# Mutating a minibinder against a winged helix-turn-helix regulator

The target is a winged helix-turn-helix transcriptional regulator from unclassified Theionarchaea.

Target sequence: MKENQKDFLSVLGRSSTKKILEFLDSHDNVQLDNLTHFATSFTLKRLFQELMEFNLIKCHVQMDDEKKVWYELTEKGTKILHALRELERILRSSHTRVGE

Starting minibinder: SLFPLILAGILLKAAEKAYKEGKLTEKQFKKFKKNNEKYLKASADIEELNQYAISNKLSKKEQKKFEKQIDKAFKEEDKAFRVLLDIIEIMNN

Predicted starting complex, target first:
């Protein structure tokens, strides 16, 4: 397994990753301060930098009278979120099975 | 497994099966269990640190301490998870 693939899996394994992707999937024009109920802005900046590095989210910058920065899922980010949801669904289902 | 608790549980069961099948040595399995616990602790530390910082107004000094603590907790989480991945690679060879 390549080192970059191990780094990517580490990012996917964070508890915060699915939460952030879910929030971006359910809201438009998301700014960092919209997520400060999950983590401080210091932590969010770190997490968003990682998610952008792996092309799961992208940043938009509008430079008019007031600089506006917002984020959204990329196509890859949406596919990864769907995979994370399916994995969680499978895990919850296997938790309820007898005789496994 | 991408939620820390659920993920750690699944990976531990997989490593336990691999150990019973002779794909892991006892030393490798013990190292896996140890780092699985470290992964979960680091994840909990990150959550606890963020919840404390969200719920309290930190002074400038407290903010610098928080930043060092959270960076360390992320490094511990990554380090532990990397050990788990390295051992998973072994059990699949």
């Amino acid at each position: 397994m390549k080192e970059n693939q191990k780094d990517f899996l580490s990012v996917l394994g964070r508890s915060s990753t699915k939460k952030i992707l879910e929030f971006l999937d359910s809201h438009d024009n998301v700014q960092l301060d919209n997520l400060t109920h999950f983590a401080t802005s210091f932590t969010l900046k770190r997490l968003f930098q990682e998610l952008m590095e792996f092309n799961l989210i992208k940043c938009h910058v509008q430079m008019d009278d007031e600089k506006k920065v917002w984020y959204e899922l990329t196509e890859k980010g949406t596919k990864i979120l769907h995979a994370l949801r399916e994995l969680e669904r499978i895990l919850r289902s296997s938790h309820t099975r007898v005789g496994e | 497994s991408l939620f820390p608790l659920i993920l750690a549980g699944i990976l531990l069961k997989a490593a336990e099966k691999a150990y019973k099948e002779g794909k892991l040595t006892e030393k490798q399995f013990k190292k896996f269990k140890k780092n699985n616990e470290k992964y979960l602790k680091a994840s909990a530390d990150i959550e606890e640190l963020n919840q404390y910082a969200i719920s309290n107004k930190l002074s400038k000094k407290e903010q610098k301490k928080f930043e060092k603590q959270i960076d360390k907790a992320f490094k511990e989480e990554d380090k532990a998870f990397r050990v788990l991945l390295d051992i998973i690679e072994i059990m699949n060879n």

All structures and binding outcomes here are computed predictions, not measurements.

## Trial 1: S43N/R82L

The starting design is the first reference. Its S43 grazes target S15, while its R82 forms salt bridges with target E3 and D7 and rests against K6. What happens when both change?

Result: Computed binding drops sharply, and the reference stays. No reliable bound structure emerges. Losing the salt bridges is a plausible cause, but S43N may contribute.

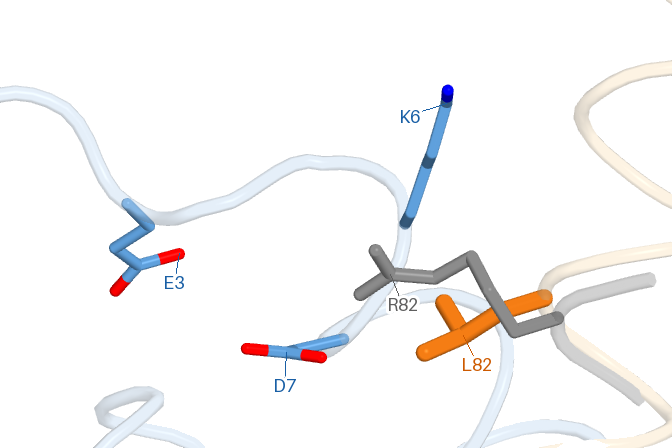
R82L beside target E3, K6 and D7, with the old side chain gray, the new one orange and target residues blue. These views use one predicted model apiece and draw its polar contacts as dashes; the discussion ignores those that don't recur across predictions.

## Trial 2: E47D/Y52K

On binder helix 2, E47 forms a salt bridge with target K19, and Y52 has no stable target contact. How does this pair of mutations fare?

Result: Computed binding goes up, and both mutations enter the reference. D47 trades the salt bridge for a hydrogen bond to target S15, while K52 makes no lasting contact. The shorter acid may fit better, though neither mutation is tested alone.

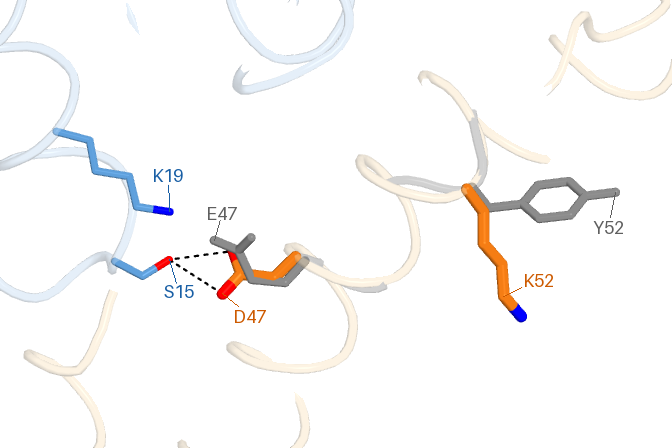
E47D/Y52K, shown with target S15 and K19.

## Trial 3: Q51N/D86E

Binder Q51, on helix 2, brushes target H37 and F38. Binder D86, on helix 3, pairs with the charge of target K6. Does side-chain length matter here?

Result: Computed binding falls steeply, so both are discarded. N51 has no steady partner, and E86 keeps the salt bridge. However, binder E89 loses its own bridge to K6, and binder N50 loses a hydrogen bond to target T40, suggesting that these conservative mutations disturb their neighbors.

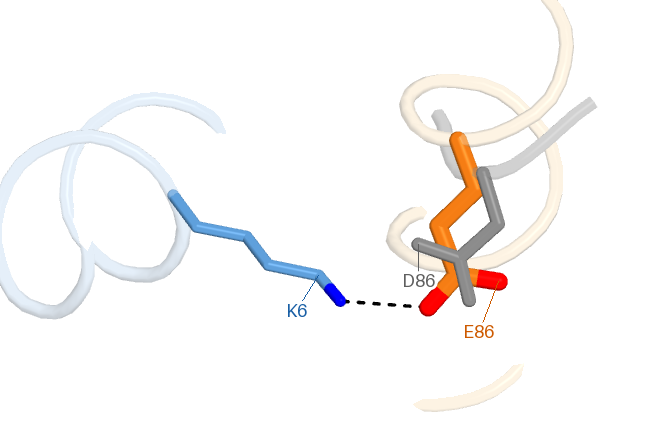
D86E next to target K6.

## Trial 4: I87V

I87, on binder helix 3, makes no consistent contact with the target. What does trimming it to valine do?

Result: Computed binding is essentially unchanged, and the reference keeps I87. Valine does not engage the target either, which probably explains the indifference.

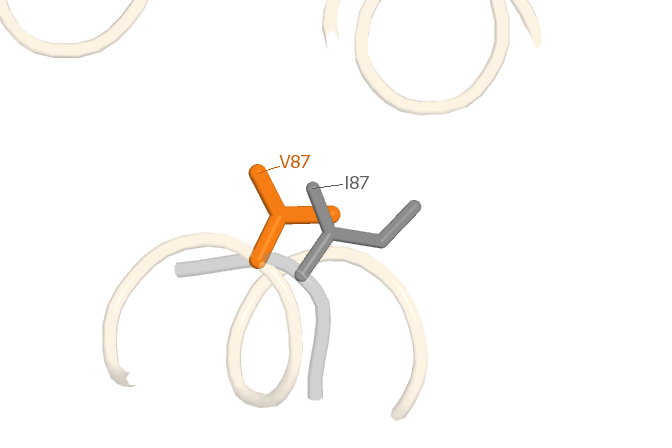
I87V, with no target residue near enough to draw.

## Trial 5: S1T/I54A

At the binder's N-terminus, S1 lightly touches target S15 and K19. On binder helix 2, I54 lies against target F38 and A39. Which way does the prediction move?

Result: Computed binding goes far down, and neither mutation is kept. T1 behaves like serine, but A54 only grazes target T36 and H37. Binder N50 loses its hydrogen bonds to target T40, and polar contacts around target S15 rearrange. Alanine may be too small to hold helix 2 in place.

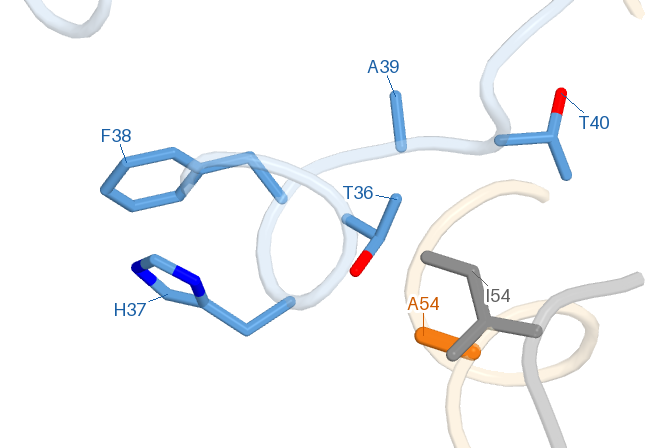
I54A beside target T36, H37, F38, A39 and T40.

## Trial 6: I54H/L85W

Binder I54 covers target F38 and A39, while binder L85, on helix 3, sits against target K6 and L9. How do rings compare with these branched side chains?

Result: There is a large fall in computed binding, and the reference stands. The complex is too uncertain for its contacts to be read, so a poor fit of either ring is only a guess.

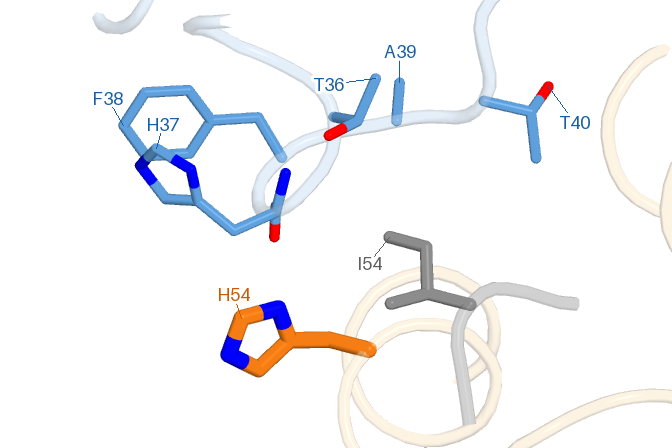
I54H with the target stretch from T36 to T40.

## Trial 7: D86T

Binder D86 forms a salt bridge with target K6. What follows when neutral threonine takes its place?

Result: Computed binding goes down, so D86 stays. T86 still hydrogen-bonds to K6, which suggests that the charge attraction supplies something a neutral hydroxyl cannot.

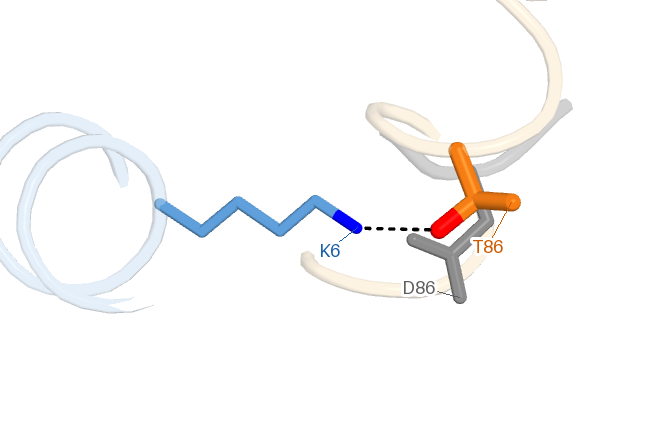
D86T next to target K6.

## Trial 8: F66W/L85W

On binder helix 3, F66 contacts target T40 and F42, and L85 contacts target K6 and L9. What does tryptophan do at both sites?

Result: The pair sends computed binding far down and is dropped. W66 keeps the same partners, W85 touches L9 but not K6, and binder D71 comes away from target F42. Extra bulk at either site may unsettle the helix.

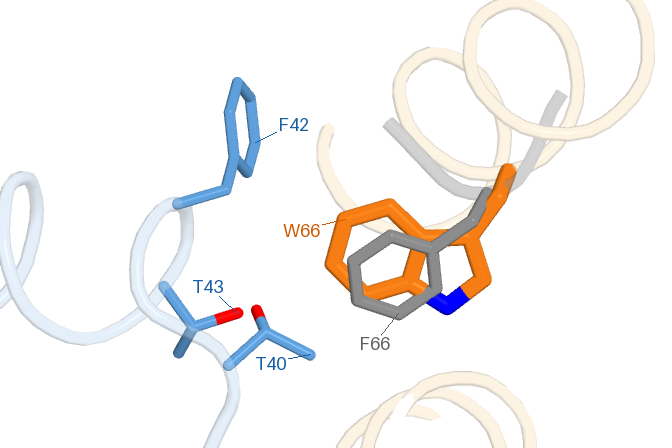
F66W among target T40, F42 and T43.

## Trial 9: F3M

F3, on binder helix 1, rests on target G13 and L87. How does flexible methionine compare with the rigid ring?

Result: Computed binding rises, and F3M joins the reference. M3 contacts target G13 and L84. Binder P4, I6 and L7 gain contacts with target R14, L87 and G13, respectively, although binder N50 loses a hydrogen bond to target T40. The slimmer nonpolar chain probably lets helix 1 settle closer.

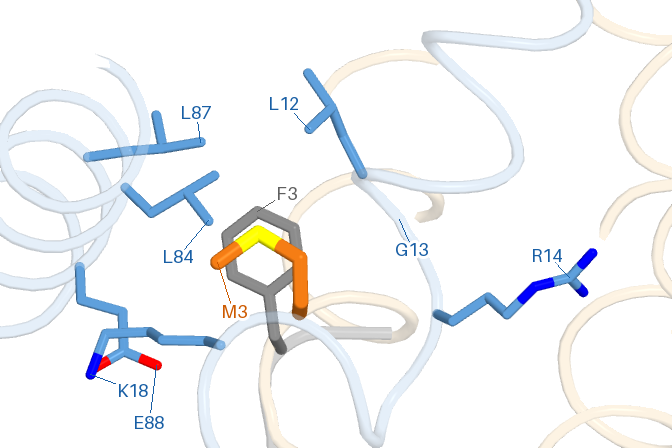
F3M amid target residues including G13, K18, L84 and L87.

## Trial 10: M3R/L85Y

Binder M3 now lies against target G13 and L84, and binder L85 against target K6 and L9. What comes of arginine and tyrosine here?

Result: Computed binding declines steeply, leaving the reference as it is. R3 finds no stable partner, binder P4 leaves target R14 and S15, and binder D47 loses its bond to S15. Y85 keeps leucine's contacts and adds a hydrogen bond to target Q5. A charge at the largely nonpolar site of residue 3 seems the likelier cause, though it is not isolated.

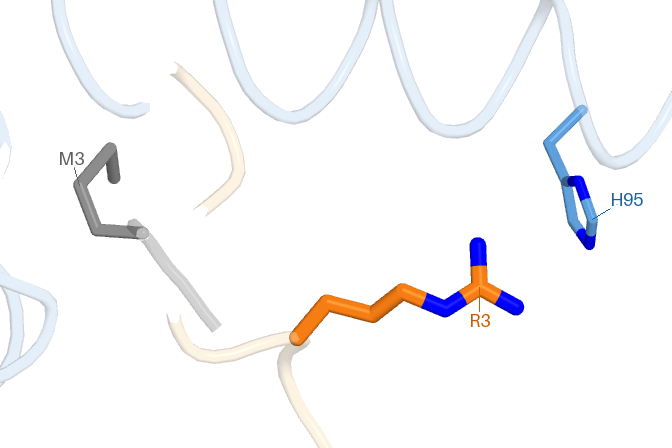
M3R with target H95, the old binder overlaid on the new pose.

## Trial 11: A53G/E67N

A53, on binder helix 2, just reaches target T40, and E67, on helix 3, leans on target F42. What is the effect of shortening both?

Result: Computed binding decreases, and both are set aside. Their own contacts persist, but binder N50 loses its hold on target T43 and the T40 backbone, and binder F66 leaves F42. Glycine may loosen helix 2, or E67N may shift its neighbor F66.

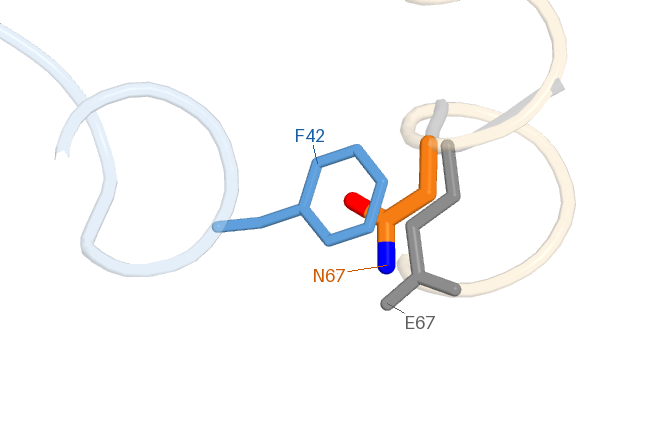
E67N against target F42.

## Trial 12: F74Y/E89D

On binder helix 3, F74 nestles among target R14, T43, R46 and L47. Binder E89 bonds to the backbone of target M1 and bridges to K6. How are an added hydroxyl and a shorter acid received?

Result: Computed binding is much lower, and neither carries forward. D89 preserves glutamate's interactions, while Y74 loses T43. The hydroxyl may suit this pocket poorly, but the modest contact changes do not fully explain the drop.

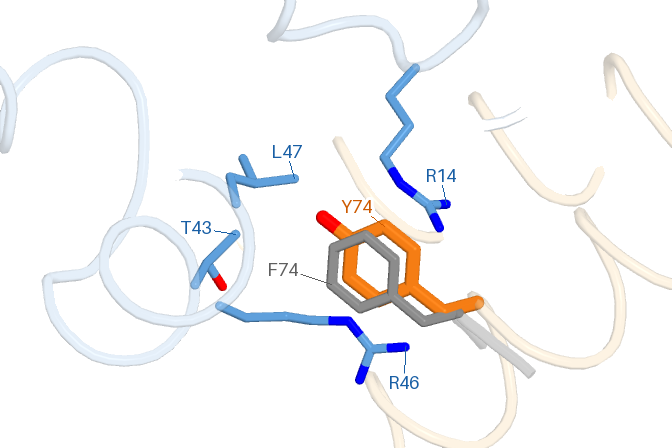
F74Y among target R14, T43, R46 and L47.

## Trial 13: Q63W/L85P

Along binder helix 3, Q63 skims target F42, and L85 meets target K6 and L9. What happens with tryptophan and proline?

Result: Computed binding goes down, and the reference holds. W63 gains contact with target T40, but P85 loses L9. Binder E89 also loses its bridge to K6, and binder I54 leaves target F38. Proline, lacking a backbone NH, plausibly distorts the helix.

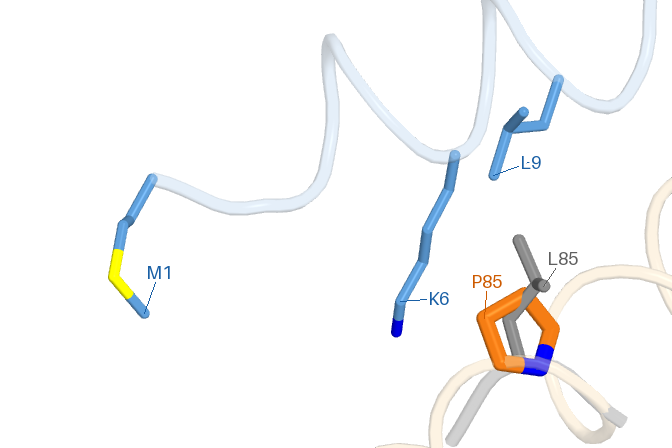
L85P near target M1, K6 and L9.

## Trial 14: D78W/F81N

On binder helix 3, D78 hydrogen-bonds to target S10 and pairs with R14, while F81 lies over target L9 and S10. What if the polar site turns aromatic and the aromatic site polar?

Result: A steep loss of computed binding rules out the pair. W78 only grazes target D7, and N81 hydrogen-bonds to S10 but gives up L9. Losing the salt bridge, the nonpolar packing or both probably accounts for it.

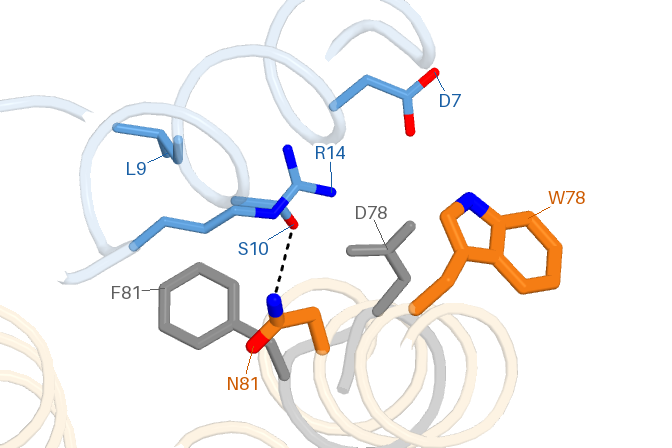
D78W/F81N with target D7, L9, S10 and R14.

## Trial 15: E67N/R82D

Binder E67 touches target F42, and binder R82 bridges to target E3 and D7 while contacting K6. How does the design respond when one charge is removed and the other reversed?

Result: Computed binding falls, so neither is adopted. D82 sits near the acidic E3 and D7, where repulsion is likely. N67 keeps its contact, but binder F66 again leaves F42, so E67N may share the blame.

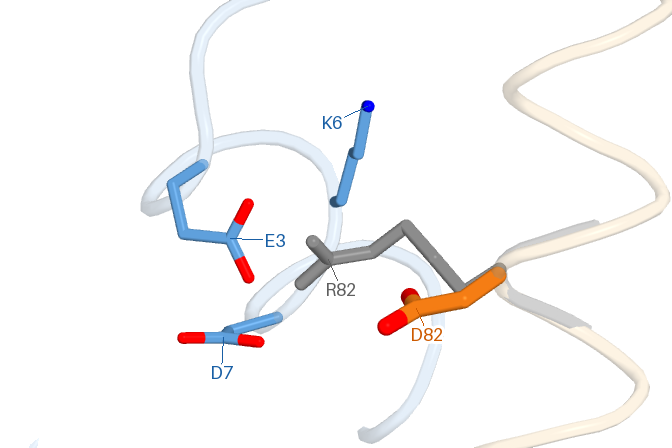
R82D beside target E3, K6 and D7.

## Trial 16: I54K

Binder I54 presses against target F38 and A39. What does a long, charged lysine do there?

Result: It lowers computed binding, and I54 remains. K54 shifts to target H37, touching it and hydrogen-bonding to its backbone. That apparently fails to repay the lost nonpolar contact.

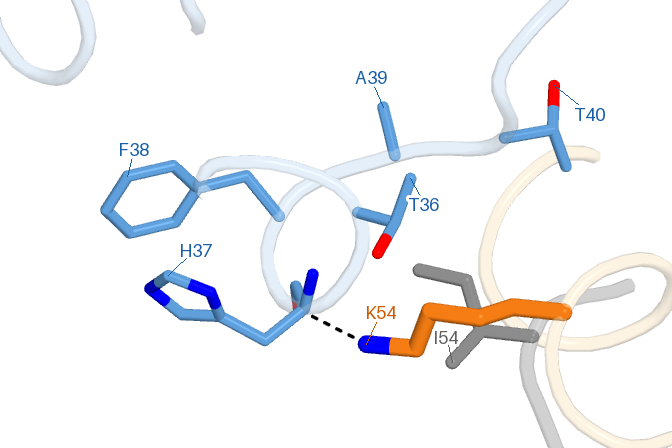
I54K alongside target T36 through T40.

## Trial 17: L7F/R82H

L7, on binder helix 1, touches target G13. Binder R82 pairs with target E3 and D7 and rests on K6. How do rings fare at these positions?

Result: Computed binding goes up, making this the reference. F7 reaches target L12 as well as G13. H82 gives up the salt bridges but contacts K6 and D7, with a hydrogen bond to D7. Binder S1 and M3 gain contacts with the target S15 backbone and K18, respectively. Fuller packing of helix 1 may drive the gain, though the two mutations cannot be separated.

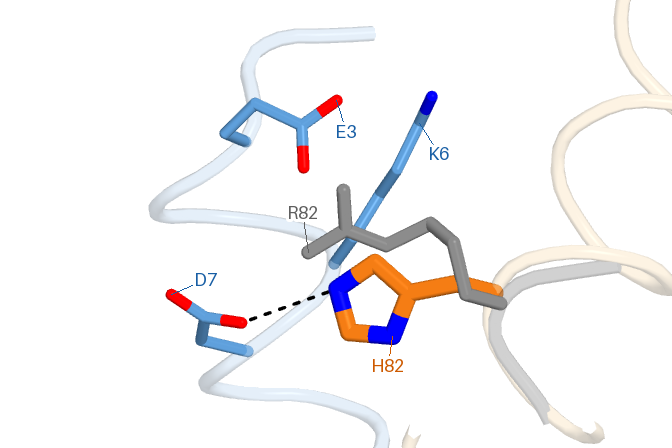
R82H beside target E3, K6 and D7.

## The design with F3M/L7F/E47D/Y52K/R82H

Trial 17 gives the best design overall, with a confidently modelled interface and computed binding far above the start.

Final sequence: SLMPLIFAGILLKAAEKAYKEGKLTEKQFKKFKKNNEKYLKASADIDELNQKAISNKLSKKEQKKFEKQIDKAFKEEDKAFHVLLDIIEIMNN

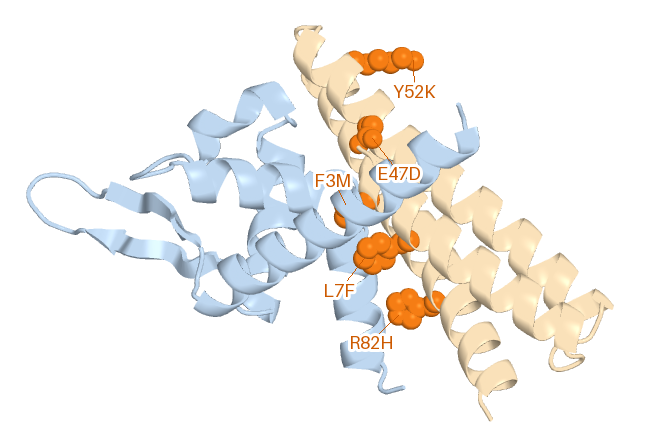
The whole final complex, with the target pale blue, the binder pale orange and side chains that differ from the start as orange spheres.

## What this target wants from a binder

On binder helix 1, the predictions favor nonpolar side chains facing target L12, G13 and L84. Methionine at position 3 has the clearest support, while F7 succeeds only as part of a pair.

On helix 2, they favor branched, nonpolar I54 against target F38 and A39. The best design also has D47 hydrogen-bonding to target S15, and N50, never mutated, to target T40 and T43.

On helix 3, the favored design packs F66, F74, F81 and L85 against the target, and its acids meet target bases: D71 with R46, E77 and D78 with R14, and D86 and E89 with K6. Position 82 accepts arginine or histidine, both able to bond to target D7.

The predictions argue most directly against lysine at binder position 54 and threonine at 86. Paired mutations also cast doubt on arginine at 3, alanine or histidine at 54, leucine or aspartate at 82, large rings or proline at 85, and exchanging the polar and aromatic roles of 78 and 81.